The target was a surface-adhesin E family protein from Psychrobacter.

Target sequence: MKKLAILAVAGLMSVTASAKNWALISQTSKADFYIDLDSIDFSGRYPQAFIKYAYNQVRMPAADGIKFNEAVVLHQFDCKSRPMRLKSLSVLYKLNGVVAYHVSSPDDWIIYYLGTASEDITKFICSY

Starting nanobody, numbered sequentially along the chain: EVQLVESGGGLVQAGGSLRLSCVASGISDFSDVMAWYRQPPGNERDWVATIHDDSTDYADSVKGRFTVSRDNAKNTLYLQMNSLEPEDTATYYCWDQLFYIWGQGTLVTVSS

Modelled complex:
């Protein structure tokens, strides 16, 4: 129990504290993309890491009124498939560092797309 | 809540055409990258087409028959499907890279 409690605290710190080692890995006209280098985990069937989507301005859904300028996504990567693919395990949407919305359900696999952030992110992890 | 809503699915005979639409609600603009996927009954979701700014790319099985496009004024993504075949039968989903979200899907059934 002590070891499980320590792991739970570490897991919460990994999710809630933001990663402390954000490295820029891709840029587009609408967002910068960072990886938490300390979160990279190869211990499971699929590598995983936190990716931060830092939007260049506040985004506002017209219908819901939810505002956010950042998303922290826990991604898994399938480095063996061709094309390589990734999926989301969870997403925290934030406005100026404050959580605005949380998606905790794993999503489906997507392939990465050439000339896009998903290519840069996937290739970075799969060559790490 | 940010949502993508697909429409335009239905029953069509082989050789026919359909145009699918995906309208974003709850967001002011689409991302630079949008895609179409499809899930045949009882199978995994497969990539169909991607649009990235002015560039498009297609799965080999649909090249020359399907065209992805978008109308930024209407905040709408399109998939024009021509020369449809029974193996094109699937639920079609749109996907947005910026928000990392899926639509609810629209069913296309191609009968011989």
């Amino acid at each position: 129990m002590k070891k499980l409690a320590i792991l739970a605290v570490a897991g919460l710190m990994s999710v809630t504290a933001s990663a402390k080692n954000w490295a820029l890995i891709s840029q587009t006209s609408k967002a910068d993309f960072y990886i938490d280098l300390d979160s990279i985990d190869f211990s499971g069937r699929y590598p995983q890491a936190f990716i931060k989507y830092a939007y260049n301005q506040v985004r506002m859904p017209a219908a819901d009124g939810i505002k956010f300028n950042e998303a922290v996504v826990l991604h898994q990567f399938d480095c063996k498939s061709r094309p390589m693919r990734l999926k989301s395990l969870s997403v925290l949407y934030k406005l100026n560092g404050v959580v605005a919305y949380h998606v905790s359900s794993p999503d489906d696999w997507i392939i990465y797309y050439l000339g896009t952030a998903s290519e840069d992110i996937t290739k970075f992890i799969c060559s790490y | 809540e940010v949502q993508l809503v697909e429409s335009g699915g239905g029953l069509v005979q082989a050789g026919g055409s359909l145009r699918l639409s995906c309208v974003a609600s709850g967001i002011s603009d689409f991302s630079d990258v949008m895609a179409w996927y499809r899930q045949p009954p009882g199978n995994e979701r497969d990539w169909v087409a991607t649009i990235h700014d002015d560039s498009t790319d297609y799965a080999d099985s649909v090249k020359g028959r399907f065209t992805v496009s978008r109308d930024n004024a209407k905040n709408t993504l399109y998939l024009q499907m021509n020369s449809l075949e029974p193996e094109d039968t699937a639920t079609y989903y749109c996907w947005d890279q910026l928000f990392y979200i899926w639509g609810q899907g629209t069913l296309v059934t191609v009968s011989s």

Every structure and binding outcome described here was computed rather than measured.

The first mutant, D29M+L98I, underperformed the starting nanobody in silico and was dropped. D29 in CDR1 had formed salt bridges with target K30 and R59, while L98 in CDR3 had rested against target K30 and Y55 and hydrogen-bonded to Y55 through its backbone. The mutant could not be placed reliably, so the lost charge and the altered branching could not be assessed separately.

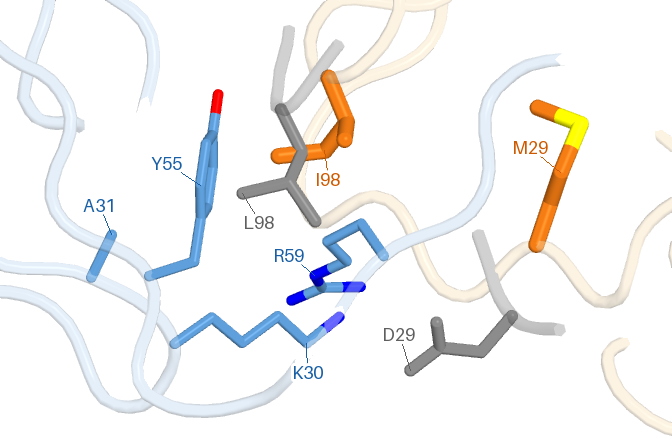
D29M+L98I near target K30, Y55 and R59, with old side chains in gray, new ones in orange and target residues in blue. Here and below, any dashes link polar atoms that lie close in one sampled model; the text counts only contacts that most of the models share.

With Y100W in CDR3, the modelled interface improved greatly, and this became the parent sequence. The tyrosine had lain against target H75, S88 and I110 and hydrogen-bonded to the S88 backbone. Tryptophan gave up that bond but kept the packing, extended it to target L86 and K87, and hydrogen-bonded to target D107. The larger indole probably covered this strand surface more fully while still offering a hydrogen-bond donor.

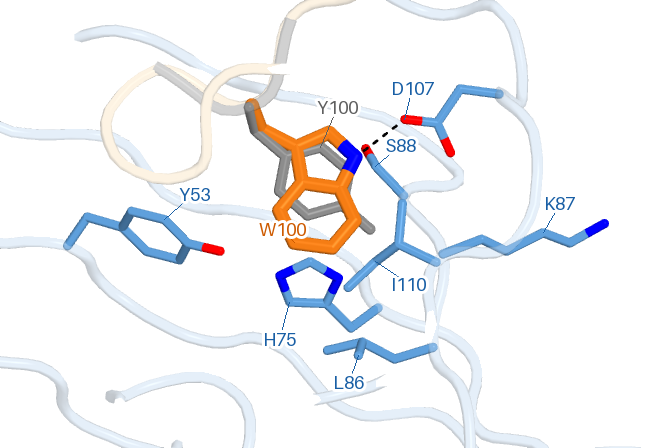
Y100W with target H75, L86, K87, S88, D107 and I110.

D32N in CDR1 made the modelled interface deteriorate and was not kept. In the parent sequence, D32 only grazed target T28, S29 and K30, and asparagine made no consistent contact. Binder W102 also lost its packing against target D108. A negative charge near target K30 may have helped even without a close pairing.

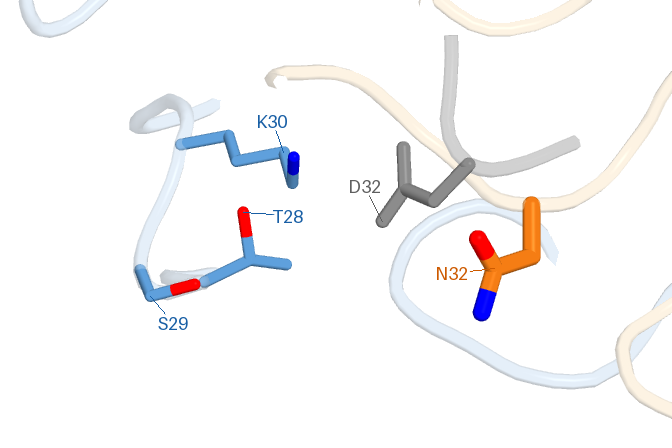
D32N beside target T28, S29 and K30.

W100M underperformed the parent sequence in silico, so tryptophan stayed. Methionine lay against target V73 and V91, leaving the surface that the indole had covered and losing the bond to target D107. Binder Q97 also lost a hydrogen bond to target S118, and binder F99 its packing on target R59. A flexible hydrophobic chain seemed a poor substitute for a broad ring.

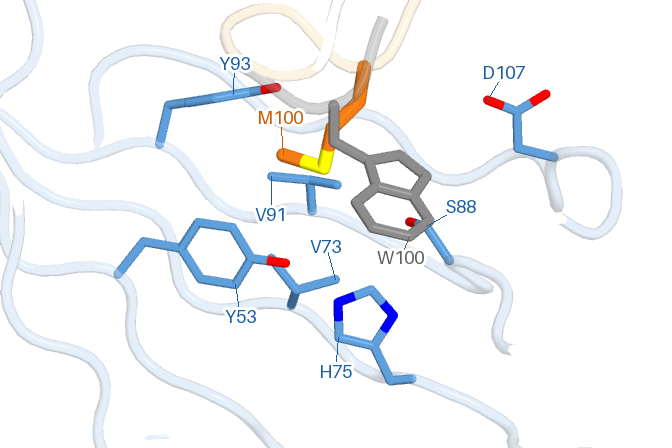
W100M with target V73, H75, S88, V91 and D107.

L98E caused a large deterioration of the modelled interface and was discarded. Leucine had packed against target K30 and Y55, whereas the glutamate mutant had no dependable placement. Although a lysine was nearby, the site probably called for nonpolar contact with its aliphatic stem and the tyrosine ring, where a carboxylate would be costly to shield from water.

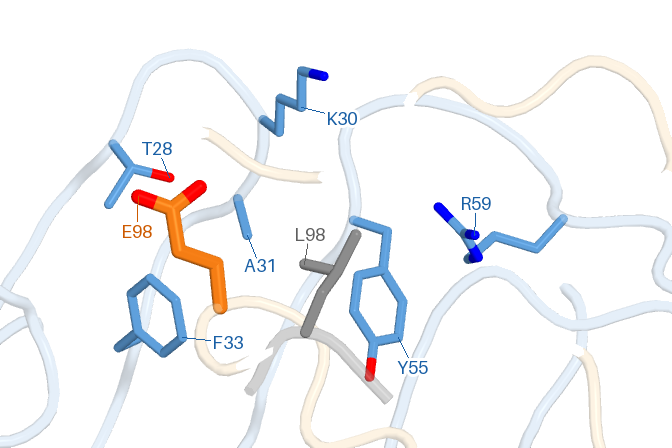
L98E near target K30, F33, Y55 and R59.

The CDR2 mutant H52V+D57G outperformed the parent sequence in silico and replaced it. H52 had packed against target T116, and valine reached both T116 and Y113. Binder D57 had made no lasting contact, while glycine hydrogen-bonded to target Y113 through its backbone. A compact nonpolar side chain and a more flexible backbone may both have helped CDR2 settle against this target loop, but neither mutation was tested alone.

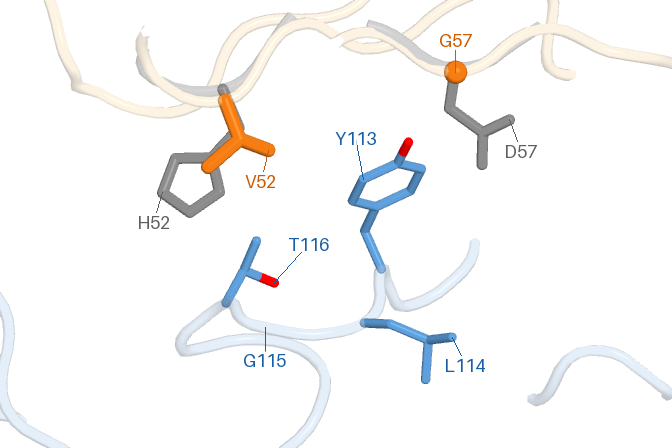
H52V+D57G along the target loop from Y113 to T116.

The modelled interface improved with Q97E in CDR3, which was carried forward. In the parent sequence, glutamine only brushed the target around F33, Y53 and T116 to S118. Glutamate hydrogen-bonded to both the backbone and the side chain of target S118. That serine lay near the start of a helix, where free backbone NH groups would be expected to welcome a carboxylate. Meanwhile, the backbone bond to target Y113 passed from binder G57 to T56.

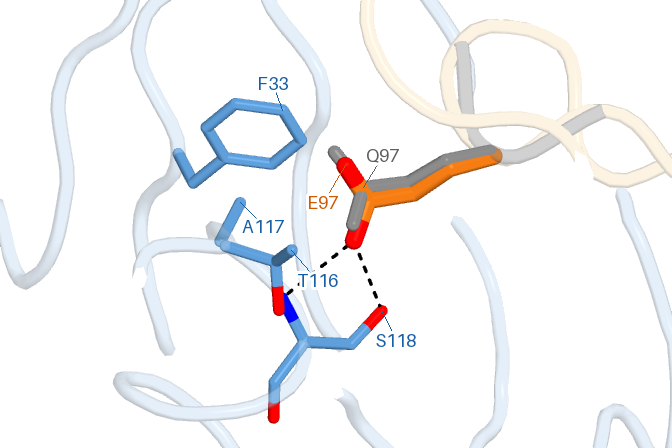
Q97E with target F33, T116, A117 and S118.

W100M, tried on this newer parent sequence, underperformed it by a wide margin in silico and was dropped. Methionine settled against target Y53, V73 and V91, without the indole's packing or its bond to target D107. Binder E97 also lost a hydrogen bond to target S118, suggesting that the tryptophan helped hold the rest of CDR3 in place.

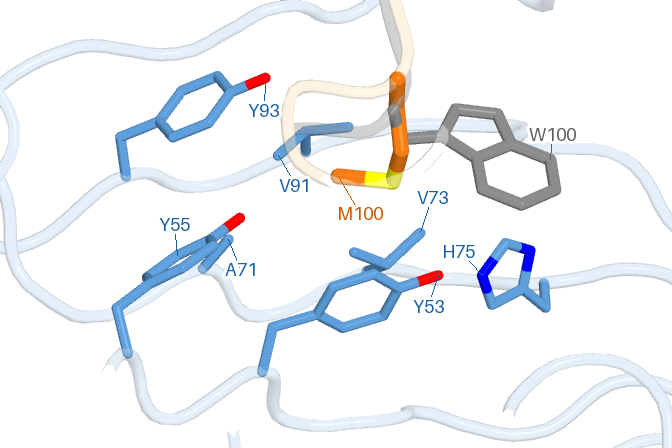
W100M with target Y53, V73, H75 and V91.

For W95A+L98A, both in CDR3, the modelled interface deteriorated severely, and the parent sequence stood. W95 had packed against target I110, and L98 against target K30 and Y55. The double alanine mutant could not be positioned with confidence. Removing so much nonpolar surface was a likely cause, though each mutation's share was unknown.

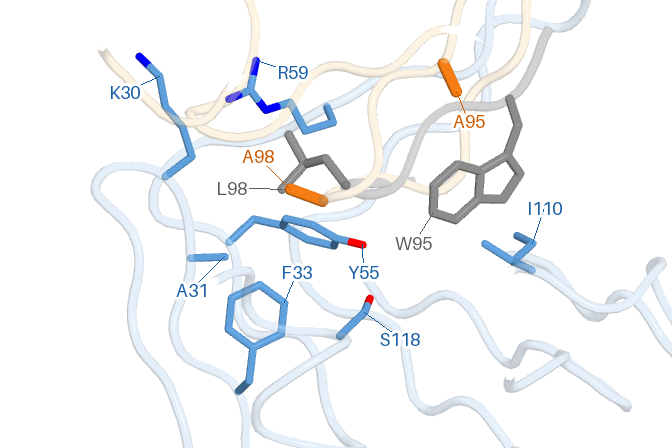
W95A+L98A near target K30, Y55 and I110.

D29K underperformed in silico and was set aside. The aspartate had lain against target K30 and formed a salt bridge with target R59, whereas lysine made only glancing contact with R59. The charge reversal removed an ion pair and probably introduced repulsion from this basic patch.

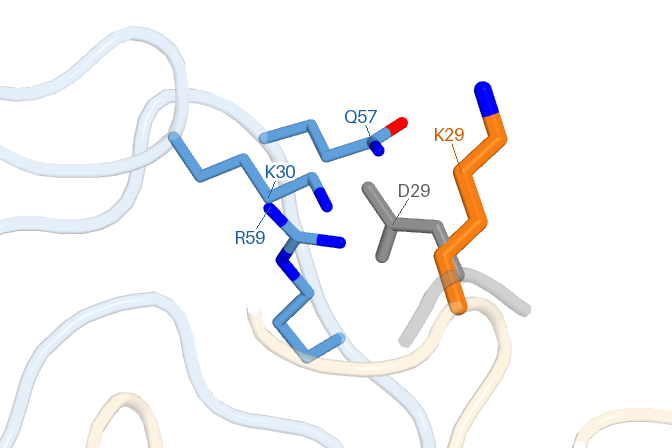
D29K facing target K30, Q57 and R59.

V33Y+W95N left the modelled interface much deteriorated and was not adopted. In CDR1, tyrosine packed against target T116 just as valine had, while N95 scarcely reached target I110, which the tryptophan had covered. Binder F30 lost its backbone bond to target K30, and binder W47 its packing on target Y113. A small polar residue probably suited I110 poorly, but the bulkier residue at 33 could also have disturbed the fit.

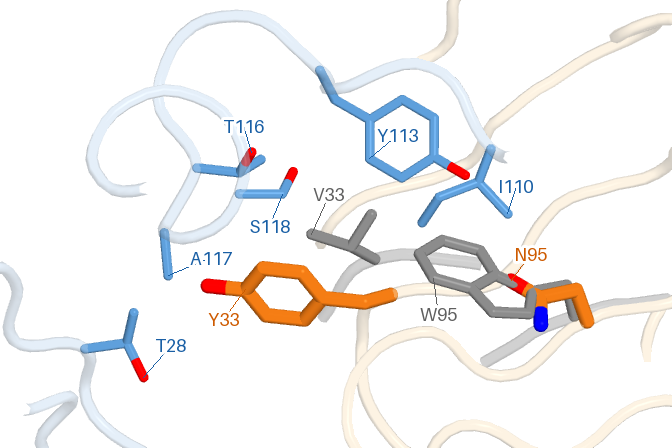
V33Y+W95N with target I110, Y113 and T116.

The CDR3 mutant W100V+I101T heavily underperformed the parent sequence in silico and was discarded. W100 had spanned target H75, L86 to S88 and I110, while binder I101 had only skimmed target Y93. No reliable arrangement emerged for the mutant. Given the methionine results, losing the indole was the likelier cause, although I101T could have contributed.

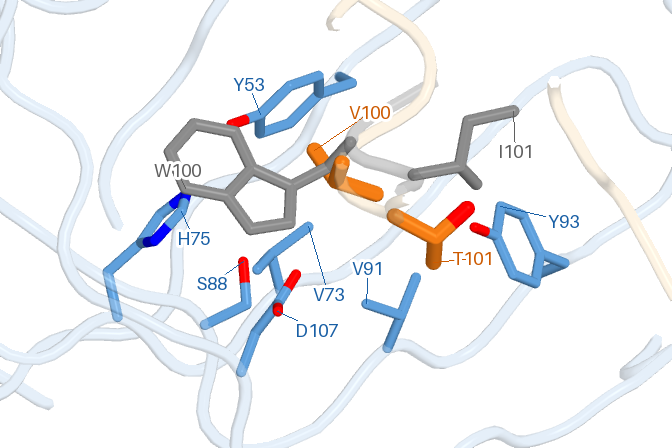
W100V+I101T near target H75, S88, Y93 and D107.

With F30Y in CDR1 and T56L in CDR2, the modelled interface was essentially unchanged, and the parent sequence was retained. The new residues kept the same hydrogen bonds, from binder position 30 to target K30 and from position 56 to target Y113. Both bonds used the binder's backbone, which probably explained the tolerance for different side chains.

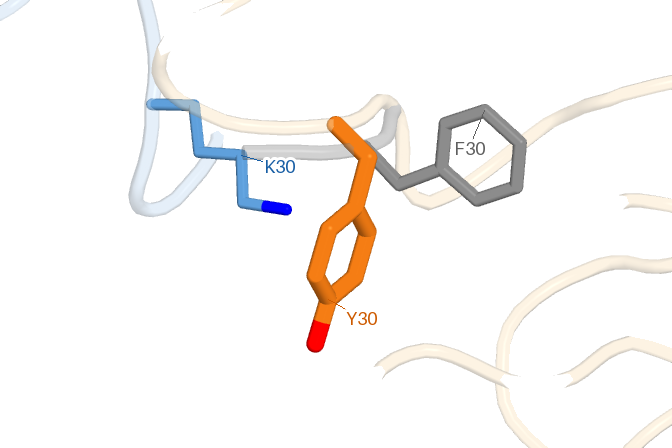
F30Y beside target K30.

A steep deterioration of the modelled interface followed D29G+T50S, which was dropped. G29 lost the aspartate's contact with target K30 and its salt bridge to target R59, while serine in CDR2 still packed against target Y113 as threonine had. The contacts pointed toward position 29, where glycine may also have loosened CDR1, but the mutations were not separated.

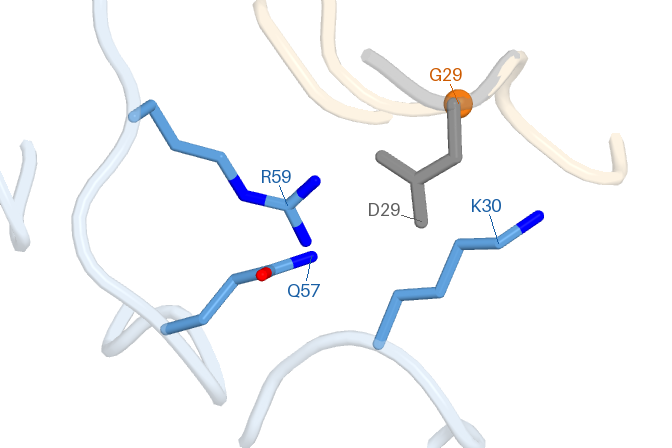
D29G near target K30, Q57 and R59.

D53G+I101V outperformed the parent sequence in silico and took its place. Neither aspartate nor glycine at CDR2 position 53 made persistent contact, and valine in CDR3 lost the isoleucine's faint touch on target Y93. Elsewhere, binder E97 gained packing against target A117, binder D32 lost its packing on target K30, and binder E1 came close to the like-charged target D64. These contacts did not clearly explain the gain.

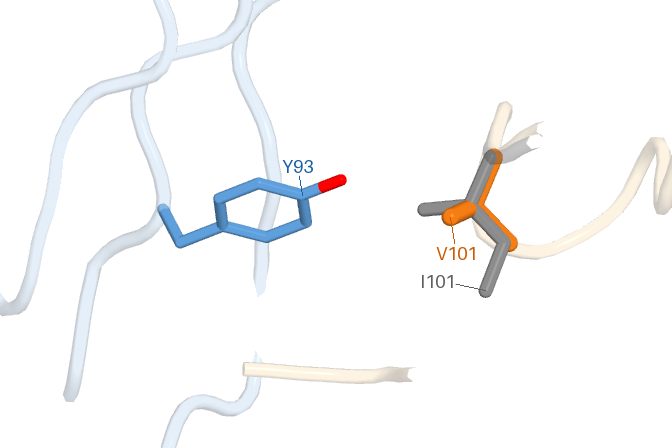
I101V beside target Y93.

W100N made the modelled interface deteriorate sharply, and tryptophan was kept. Asparagine only grazed target Y53, V73, H75, S88 and D107. Its amide could in principle donate a hydrogen bond as the indole did, but it apparently lacked the reach and surface area to fill the site.

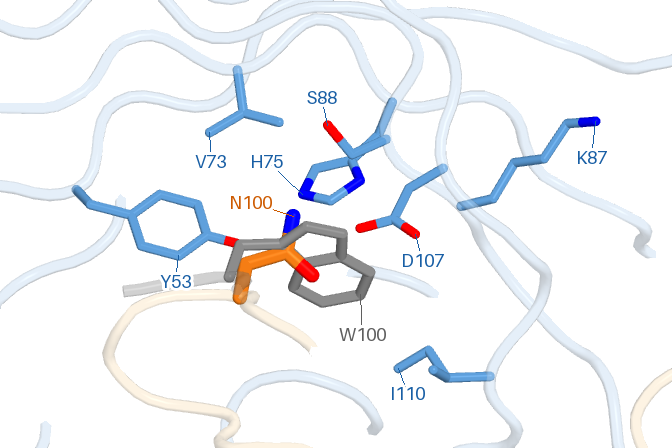
W100N with target Y53, H75, S88, D107 and I110.

G26A+E97Y underperformed substantially in silico and was not kept. G26 in CDR1 had formed a backbone-to-backbone hydrogen bond with target A62, whereas alanine only brushed target M60 to A63. Y97 packed against target I110 and S118 and bonded to the target I111 backbone, but lost the glutamate's hydrogen bonds to target A117 and S118. Binder V2 and I27 also lost their packing on target P61. Either mutation could have shifted the fit.

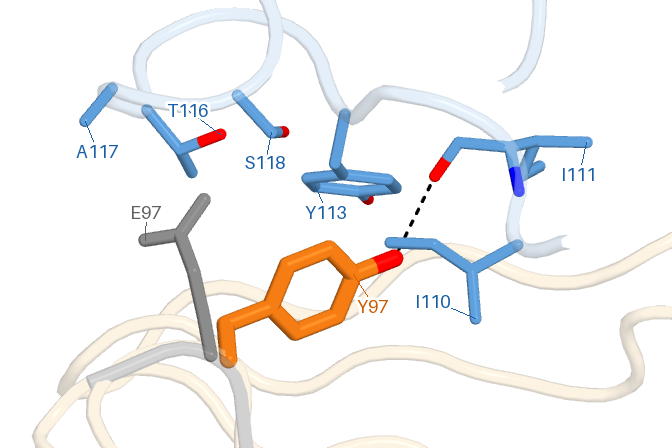
E97Y with target I110, I111, A117 and S118.

G26L performed about as well as the parent sequence in silico and was not carried forward. Leucine gave up the backbone bond to target A62 and packed against target P61, perhaps an even trade. Glycine was therefore not essential here, which hinted that E97Y had been the more damaging half of the previous mutant.

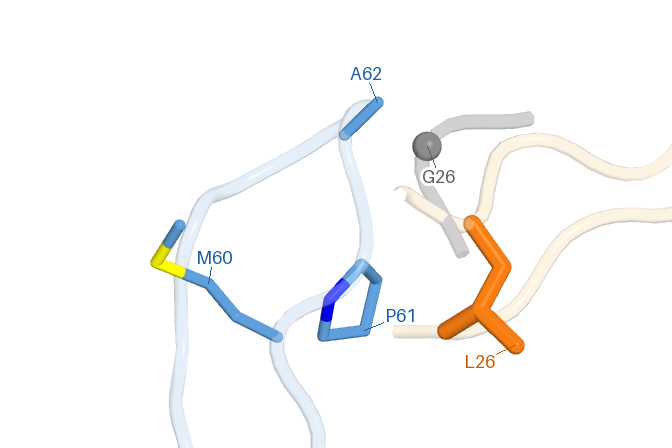
G26L beside target M60, P61 and A62.

With L98Y+F99P in CDR3, the modelled interface deteriorated greatly, and the mutant was dropped. Y98 packed against target Y53 and Y55 but lost the leucine's contact with target K30 and its backbone bond to Y55. P99 kept a backbone bond to target Y93 and packing on target F68, but lost the phenylalanine's contacts with target Y55 and R59. Binder V2 and I27 also came away from target P61. Added bulk at 98, the lost ring at 99 or proline's rigidity could each have been responsible.

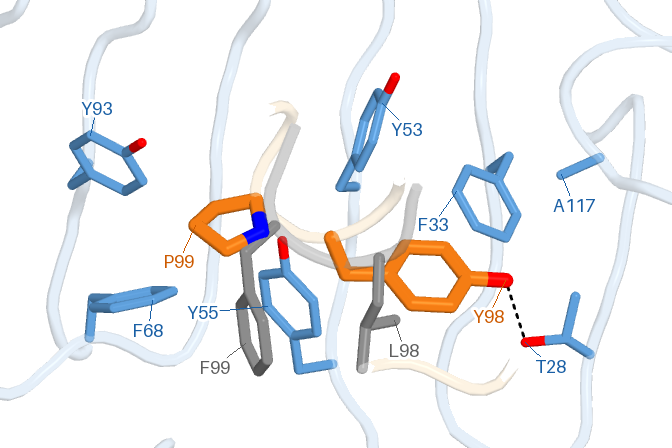
L98Y+F99P with target Y53, Y55, F68 and Y93.

The best design carried H52V, D53G, D57G, Q97E, Y100W and I101V. It far outperformed the starting nanobody in silico, and its interface was predicted with confidence.

Its sequence was: EVQLVESGGGLVQAGGSLRLSCVASGISDFSDVMAWYRQPPGNERDWVATIVGDSTGYADSVKGRFTVSRDNAKNTLYLQMNSLEPEDTATYYCWDELFWVWGQGTLVTVSS

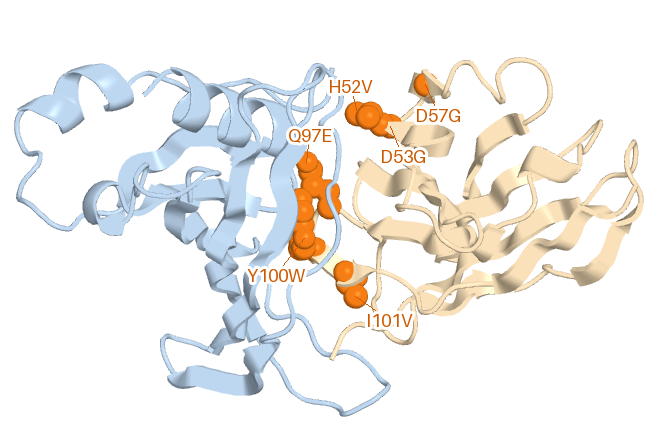
The whole final complex, with the target in pale blue, the binder in pale orange and side chains that differ from the start as orange spheres.

Overall, the predictions favored an interface centered on CDR3. They preferred tryptophan at binder position 100, covering target H75, L86 to S88 and I110 and bonding to D107, and glutamate at 97, accepting hydrogen bonds from target A117 and S118. They favored leucine at 98 against target K30 and Y55 and, on evidence from double mutants only, tryptophan at 95 against target I110 and phenylalanine at 99 against target Y55, R59 and F68.

Outside CDR3, the predictions favored aspartate at binder position 29, facing target K30 and R59, and aspartate over asparagine at 32. Valine at 52 with glycine at 57 suited the target loop around Y113 and T116, while framework Y37, R45, W47 and W102 held target D107 to Y113 in the models. Binder positions 26, 30 and 56 tolerated the larger side chains leucine, tyrosine and leucine, respectively. The predictions argued against smaller side chains at 100, a carboxylate at 98, a positive charge at 29, and combinations that stripped nonpolar surface from CDR3.